# Side-chain replacements in a minibinder for an Enterococcus GntR-type protein

The target is an HTH gntR-type domain-containing protein from Enterococcus.

Target sequence: MLNPTNFQSQAYESIKELILTAKLIPGQKISEKELEQRLTIGRTPIREAIIRLRREALIHVVPQSGTYISKISIKQIEEARFVRETLEKEVFVAACQAVTEEQLKELEKLVILQRTYAQLKDEIEFFQLDEAFHQLIYKIADKENVWNWLQTINLPLNRFRFLRLEVEELSWEIILRDHEEILATLKEKDQAKIAPLVGQHIDVIDNDLVFVEKAFPDYFTE

Starting minibinder: MPRASYTKEELKEIVRIAVAAFDAGDPATLEEIIEALRAVLPEGGEDARALELRVRELLERVR

In silico complex, binder last:
Amino acid sequence: MLNPTNFQSQAYESIKELILTAKLIPGQKISEKELEQRLTIGRTPIREAIIRLRREALIHVVPQSGTYISKISIKQIEEARFVRETLEKEVFVAACQAVTEEQLKELEKLVILQRTYAQLKDEIEFFQLDEAFHQLIYKIADKENVWNWLQTINLPLNRFRFLRLEVEELSWEIILRDHEEILATLKEKDQAKIAPLVGQHIDVIDNDLVFVEKAFPDYFTE
Amino acid sequence: MPRASYTKEELKEIVRIAVAAFDAGDPATLEEIIEALRAVLPEGGEDARALELRVRELLERVR
Repeated sequence: MLNPTNFQSQAYESIKELILTAKLIPGQKISEKELEQRLTIGRTPIREAIIRLRREALIHVVPQSGTYISKISIKQIEEARFVRETLEKEVFVAACQAVTEEQLKELEKLVILQRTYAQLKDEIEFFQLDEAFHQLIYKIADKENVWNWLQTINLPLNRFRFLRLEVEELSWEIILRDHEEILATLKEKDQAKIAPLVGQHIDVIDNDLVFVEKAFPDYFTE
Repeated sequence: MPRASYTKEELKEIVRIAVAAFDAGDPATLEEIIEALRAVLPEGGEDARALELRVRELLERVR
């Protein structure tokens, strides 16, 4: 049962994942024909996906030159980090009050799996589990719509966060320890402790950015 | 017939099976996975032993 919105959503999500994981490199020139062949998806869904990706600033057109994957804006990373830190402190406090035993079991599963994929050095699964951990906490706090609103704003930050996983100097262990401590704090329902832990967890971005820019100097713009 | 090791892709498939067993509340499948991972020869078993520890953690939470 084929649905035109199904193919458009598949094209959009597939191209977005290639951009997020830098398999389509910041600054790279692309063509609709290449994307059609690579994804085995028809021209119309690809065009509609490109329109959406342009609105999100992940792709841009240079007249007389072509279509390019956008570089990652440092300013937008910093703006998204500010928004995320500010909102997540309040979200995690609310989650601390509302979390159930069954929800704690699901959070435990996510942390166990994230550590599993860290051992396997699987950047994609590790990143997806990181996102799932935060998203579930938003859901526990009854703020899942807020999570959804933020996903476009977070695109530059998330592109940076994925590249961070490819930088040898930057251990994944810091991320795992922060999640484990957040989980323990949620189990204790220690509202006073949770907001500082969120701030500490997100503050790591400032130090990491220096290393990621050094590793990928052509990927970033102001 | 002890295995010398698992490939990265084989370990990922084992993780997928373990997650499905956890979601289904199926400790027997988790126990079978633990036994298979323990059977790996010591020389190639570092990743299998690390995964075994994670699967044991899942088993504890199923109960």

All structures and outcomes described here are computed predictions, and none comes from an experimental measurement.

## V15L

The first candidate, V15L in the binder's first helix, ranks far below the starting design, which serves as the reference. V15 rests against the target's T116 and Y117. Leucine keeps those partners and reaches the target's L113 as well, so a lack of contact is not the problem. More likely, its longer side chain, which branches farther from the backbone, fits this spot poorly.

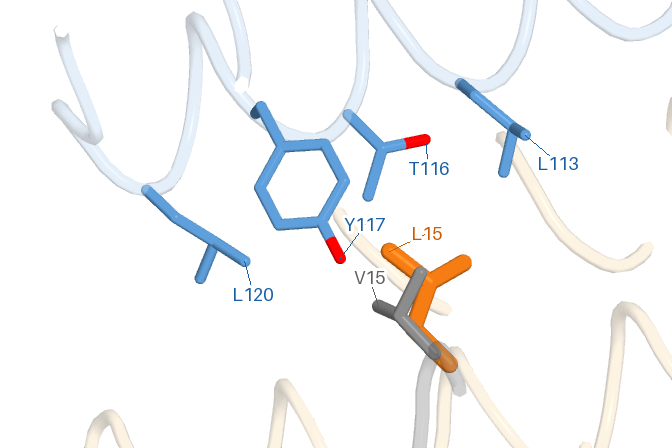
V15L beside target residues L113, T116, Y117 and L120, with the old side chain in gray, the new one in orange and the target's residues in blue. Each close-up shows one of several predicted models, with close polar atoms joined by dashes; a bond that most other predictions lack is treated as absent in the text.

## R54Q

R54Q, in the binder's third helix, is expected to reduce affinity. R54 lies across the target's I112, R115 and T116, and its positive charge sits close to that of R115. Glutamine removes this apparent repulsion and still meets R115 and T116, but it loses I112. The arginine's long side chain seems to contribute more than its charge costs.

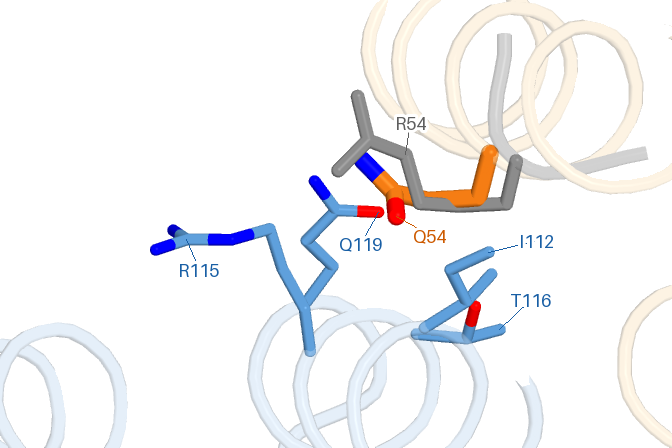
R54Q with the target's I112, R115, T116 and Q119.

## K12S

With K12S in helix 1, the candidate scores far below the reference. The binder's K12 leans against the target's D122, in a loop, and forms a salt bridge with it. Serine has neither the length nor the charge to do this. The variant cannot be placed reliably on the target, so the lost ion pair is a plausible explanation drawn from the reference alone.

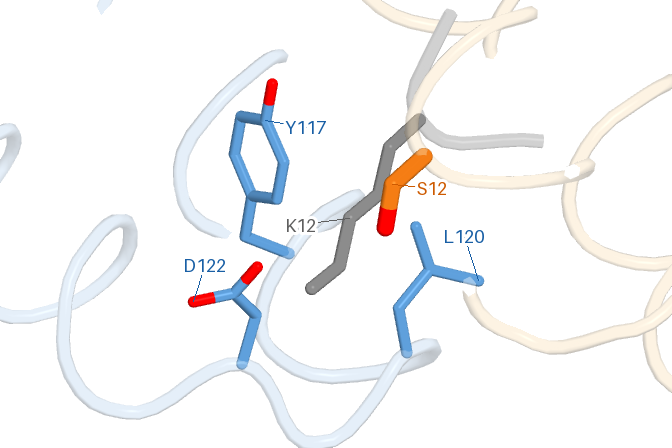
The K12S replacement and target residues Y117, L120 and D122.

## R63Y

Replacing the binder's last residue, R63Y, gives a candidate that ranks lower. This position is in the tail beyond helix 3, and neither arginine nor tyrosine makes a consistent contact with the target. The contacts do not explain the drop.

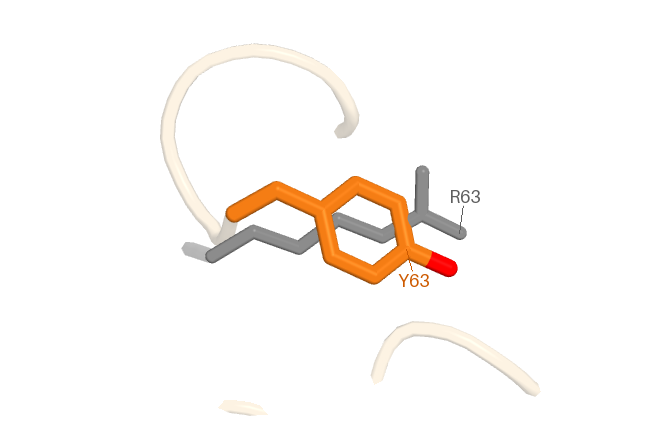
R63Y, with no target residue near enough to be drawn.

## E57M

E57M, in helix 3, is expected to reduce affinity sharply. The binder's E57 sits against the target's I112, and methionine might seem a natural partner for that hydrophobic side chain. Yet the model finds no dependable binding arrangement for this candidate. Losing a negative charge near a lysine- and arginine-bearing target helix could matter, but E57 has no salt bridge to the target to support that idea.

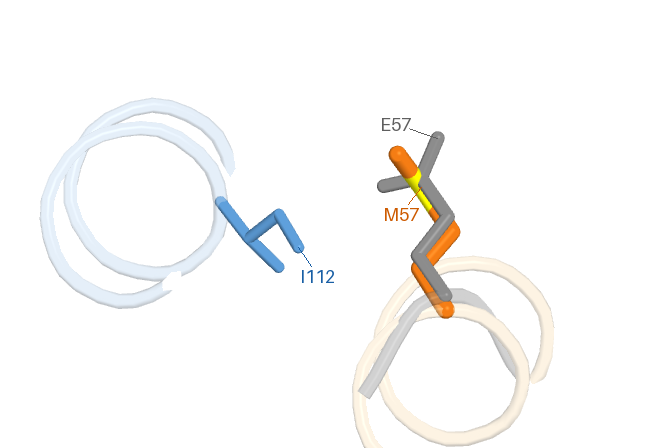
E57M next to the target's I112.

## K12L

The K12L candidate ranks far lower than the reference. Leucine gives up the salt bridge and the packing with the target's D122, and settles against Y117 and L120 instead. These hydrophobic contacts evidently do not compensate. Since serine and leucine both fare so poorly, the simplest inference is that binder position 12 needs a long, positively charged side chain to reach the aspartate.

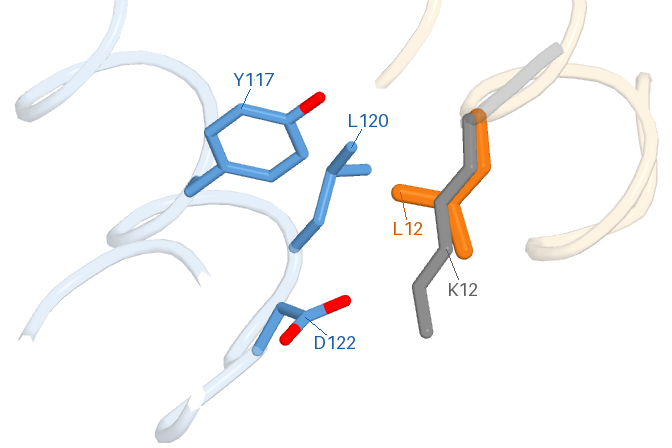
K12L shown with Y117, L120 and D122 of the target.

## K8Q

K8Q, near the start of helix 1, scores below the reference. The binder's K8 donates a hydrogen bond to the backbone of L120, at the end of the target's helix. Carbonyl groups at a helix's C-terminal end are good partners for a positive side chain. The shorter, neutral glutamine only grazes L120, and the missing hydrogen bond probably accounts for the decline.

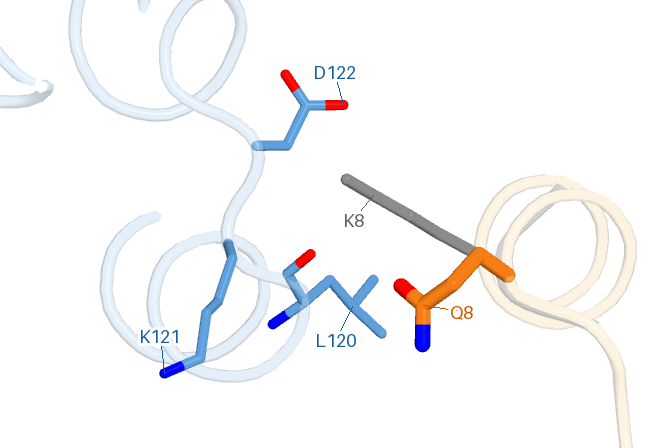
K8Q alongside target residues L120, K121 and D122.

## K8Y

For K8Y, the expected loss of affinity is large. The lysine's bond to the backbone of the target's L120 has no visible successor, because the position of this variant on the target is uncertain. Tyrosine can donate a hydrogen bond, as glutamine can, but it is rigid, bulky and uncharged. Both results suggest that the helix end prefers lysine's flexible reach and charged tip.

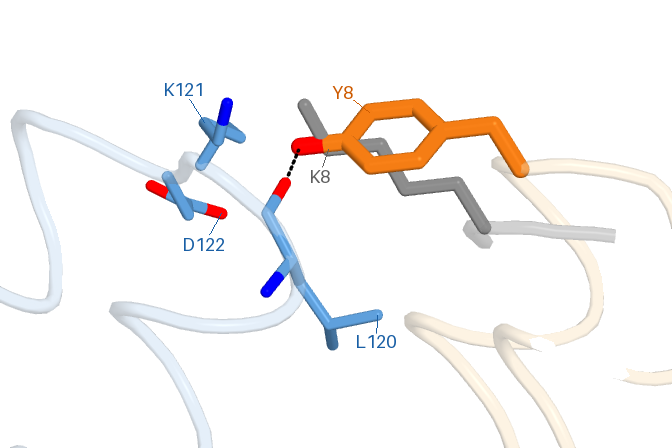
The K8Y replacement with the target's L120, K121 and D122.

## V19A

V19A, farther along helix 1, ranks far higher than the reference. The binder's V19 contacts the target's L113, and alanine keeps that contact with just a methyl group. No new partner appears to explain the gain. The smaller side chain may let the helices sit together more comfortably, and alanine also favors a helical backbone more than valine does. This candidate becomes the reference.

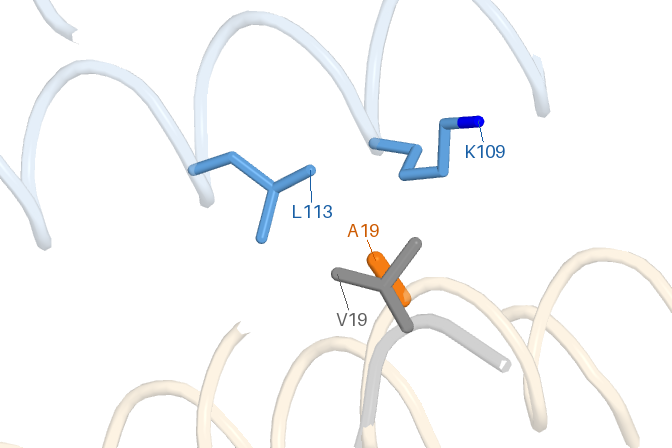
V19A facing K109 and L113 of the target.

## R61V

R61V, at the end of helix 3, is expected to enhance affinity over the V19A reference. R61 packs against the target's E108 and forms a salt bridge with it, but also brings a positive charge near the target's K187. Valine loses both charge interactions and nestles against K105 and E108, while the binder's F22 loses its contact with K105.

Relief of repulsion and compact packing against the stems of these charged residues may together outweigh the salt bridge. The replacement is carried forward, making V19A/R61V the reference.

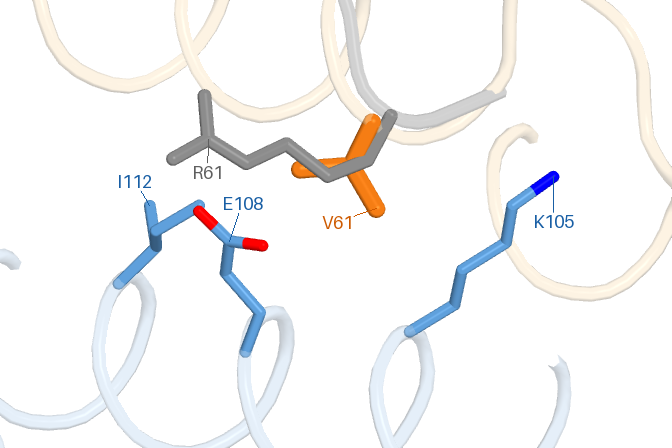
R61V with target residues K105, E108 and I112.

## V15I

The V15I candidate ranks about level with the new reference. Isoleucine meets the same target residues as valine, T116 and Y117. Elsewhere, the binder's F22 regains the target's K105, while K12 no longer packs against D122 and A19 loses touch with L113. Isoleucine shares valine's branch at the β-carbon, which may be why it is tolerated where leucine is not. The reference keeps V15.

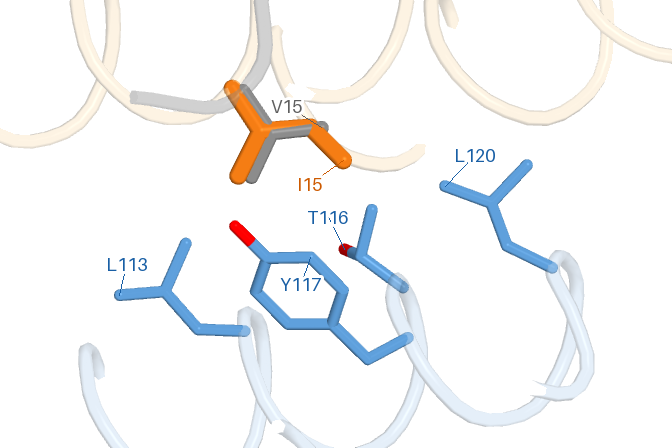
V15I among the target's L113, T116, Y117 and L120.

## V15Q

V15Q scores far below the reference. Like leucine, glutamine retains the target's T116 and Y117 and extends to L113, and it also puts a polar amide into largely nonpolar surroundings. Polarity cannot be the whole story, given the leucine result. What the two share is a longer reach without a β-branch, so shape appears to matter at this binder position.

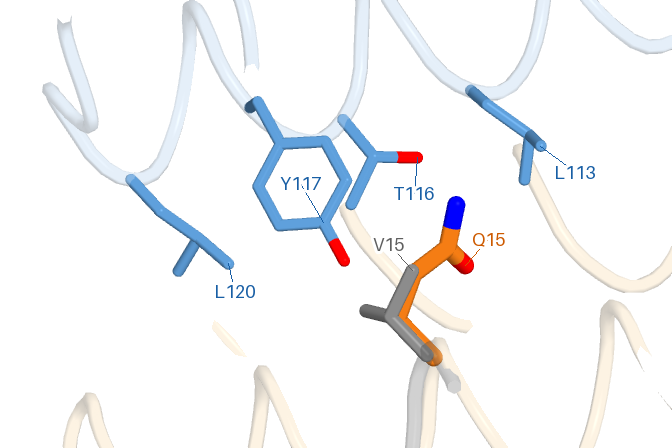
V15Q and the surrounding target residues L113, T116, Y117 and L120.

## L51M

L51M, in helix 3, is expected to leave affinity essentially unchanged. The binder's L51 only brushes the target's T116, whereas the more extended methionine lies against both T116 and L120. The added packing brings no clear benefit, perhaps because ordering a flexible side chain offsets what it gains. L51 stays in the reference.

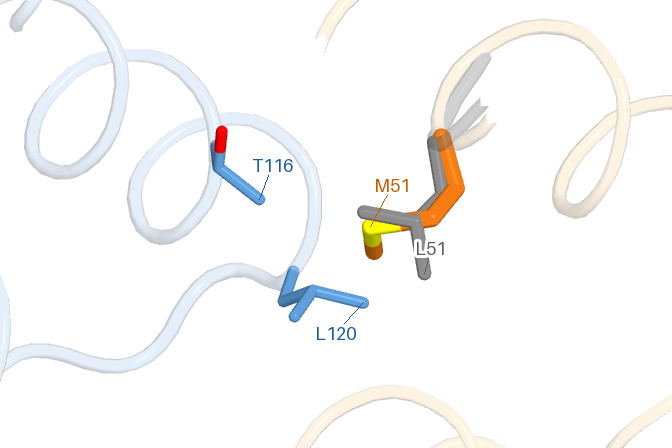
L51M near T116 and L120 of the target.

## A19L

With A19L, the candidate ranks lower than the reference. Alanine touches the target's L113, and leucine keeps that contact while adding K109. Both valine and leucine have now fared worse than alanine at binder position 19. This suggests that the gap opposite L113 is narrow, and that extra bulk hinders the fit even when it reaches another residue.

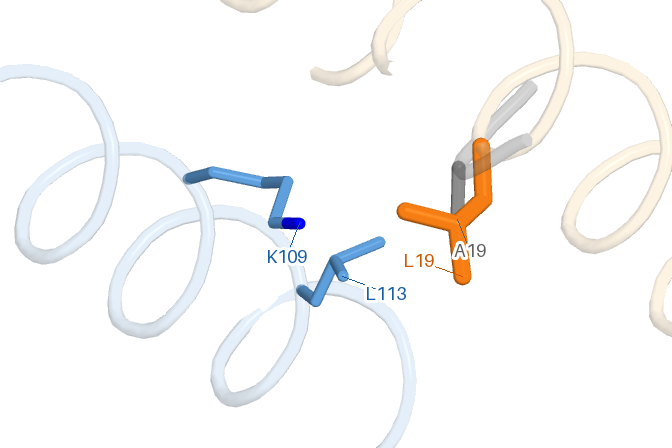
A19L opposite the target's K109 and L113.

## R54M

R54M is expected to reduce affinity. In the current reference, the binder's R54 runs along the target's R115, T116 and Q119, still close to the like charge of R115. Methionine contacts I112 and T116 instead. Among the other binder residues, F22 picks up the target's K105 and L51 picks up T116, while V15 loses T116.

Methionine reaches I112 and still scores below the reference, so the loss of that contact with glutamine cannot be a general explanation. Arginine's full length and guanidinium group seem to suit this surface better than either neutral substitute.

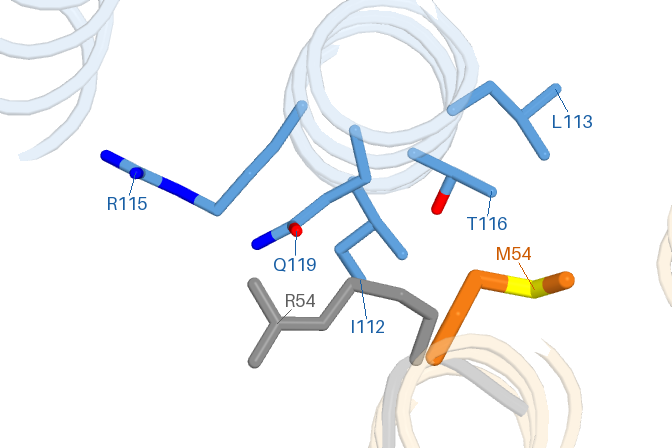
R54M with target residues I112, L113, R115, T116 and Q119.

## V61P

The V61P candidate ranks far below the reference. The binder's V61 sits against the target's K105 and E108, while the proline variant yields no trustworthy model of the complex. Proline lacks the backbone amide hydrogen needed to continue a helix, so it probably distorts the end of helix 3 and the packing there.

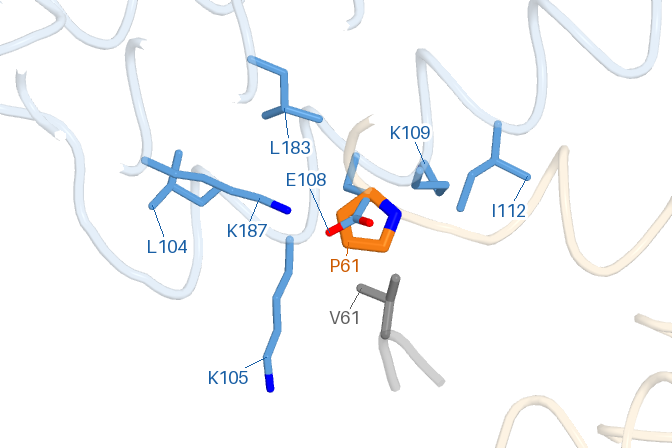
V61P laid onto the earlier design's pose, with the target's L104, K105, E108, K109, I112, L183 and K187.

## The resulting design

The best design overall is V19A/R61V. It ranks far above the starting minibinder, and its interface is predicted with confidence.

Final sequence: MPRASYTKEELKEIVRIAAAAFDAGDPATLEEIIEALRAVLPEGGEDARALELRVRELLEVVR

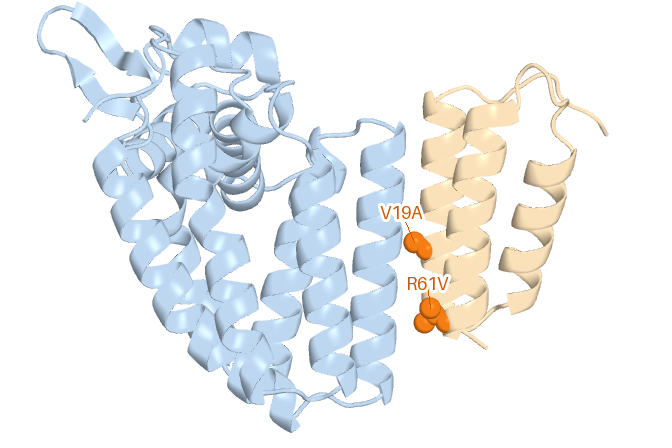
The whole final complex, with the target in pale blue, the binder in pale orange and the side chains that differ from the start as orange spheres.

## What the predictions favor against this target

The modelled binder lays its first and third helices along the target helix spanning K105 to L120, and reaches D122 in the following loop. At the loop end, the predictions favor two binder lysines: K8 to hydrogen-bond with the backbone of L120, and K12 to pair with D122. Every neutral substitute tried at these positions ranks lower.

In the middle, they favor compact nonpolar side chains. Binder position 15 suits β-branched valine or isoleucine against the target's T116 and Y117, and position 19 suits alanine against L113. On helix 3, the preferred residues are arginine at 54, along the target's R115, T116 and Q119, glutamate at 57 against I112, and valine at 61 against K105 and E108.

The binder's L11 packs against the target's L120, F22 against K109, and L58 against K109 and I112, while D23 pairs with K109 despite lying near E106. These positions are never varied, so their preferences remain untested.

The predictions argue against leucine or glutamine at binder position 15, bulk at 19, methionine at 57, proline at 61 and, for unclear reasons, tyrosine at 63. They do not reward extra hydrophobic contact for its own sake. Charges need judging one site at a time: arginine is favored at 54 despite a positive neighbor on the target, yet at 61 it ranks below valine despite making a salt bridge.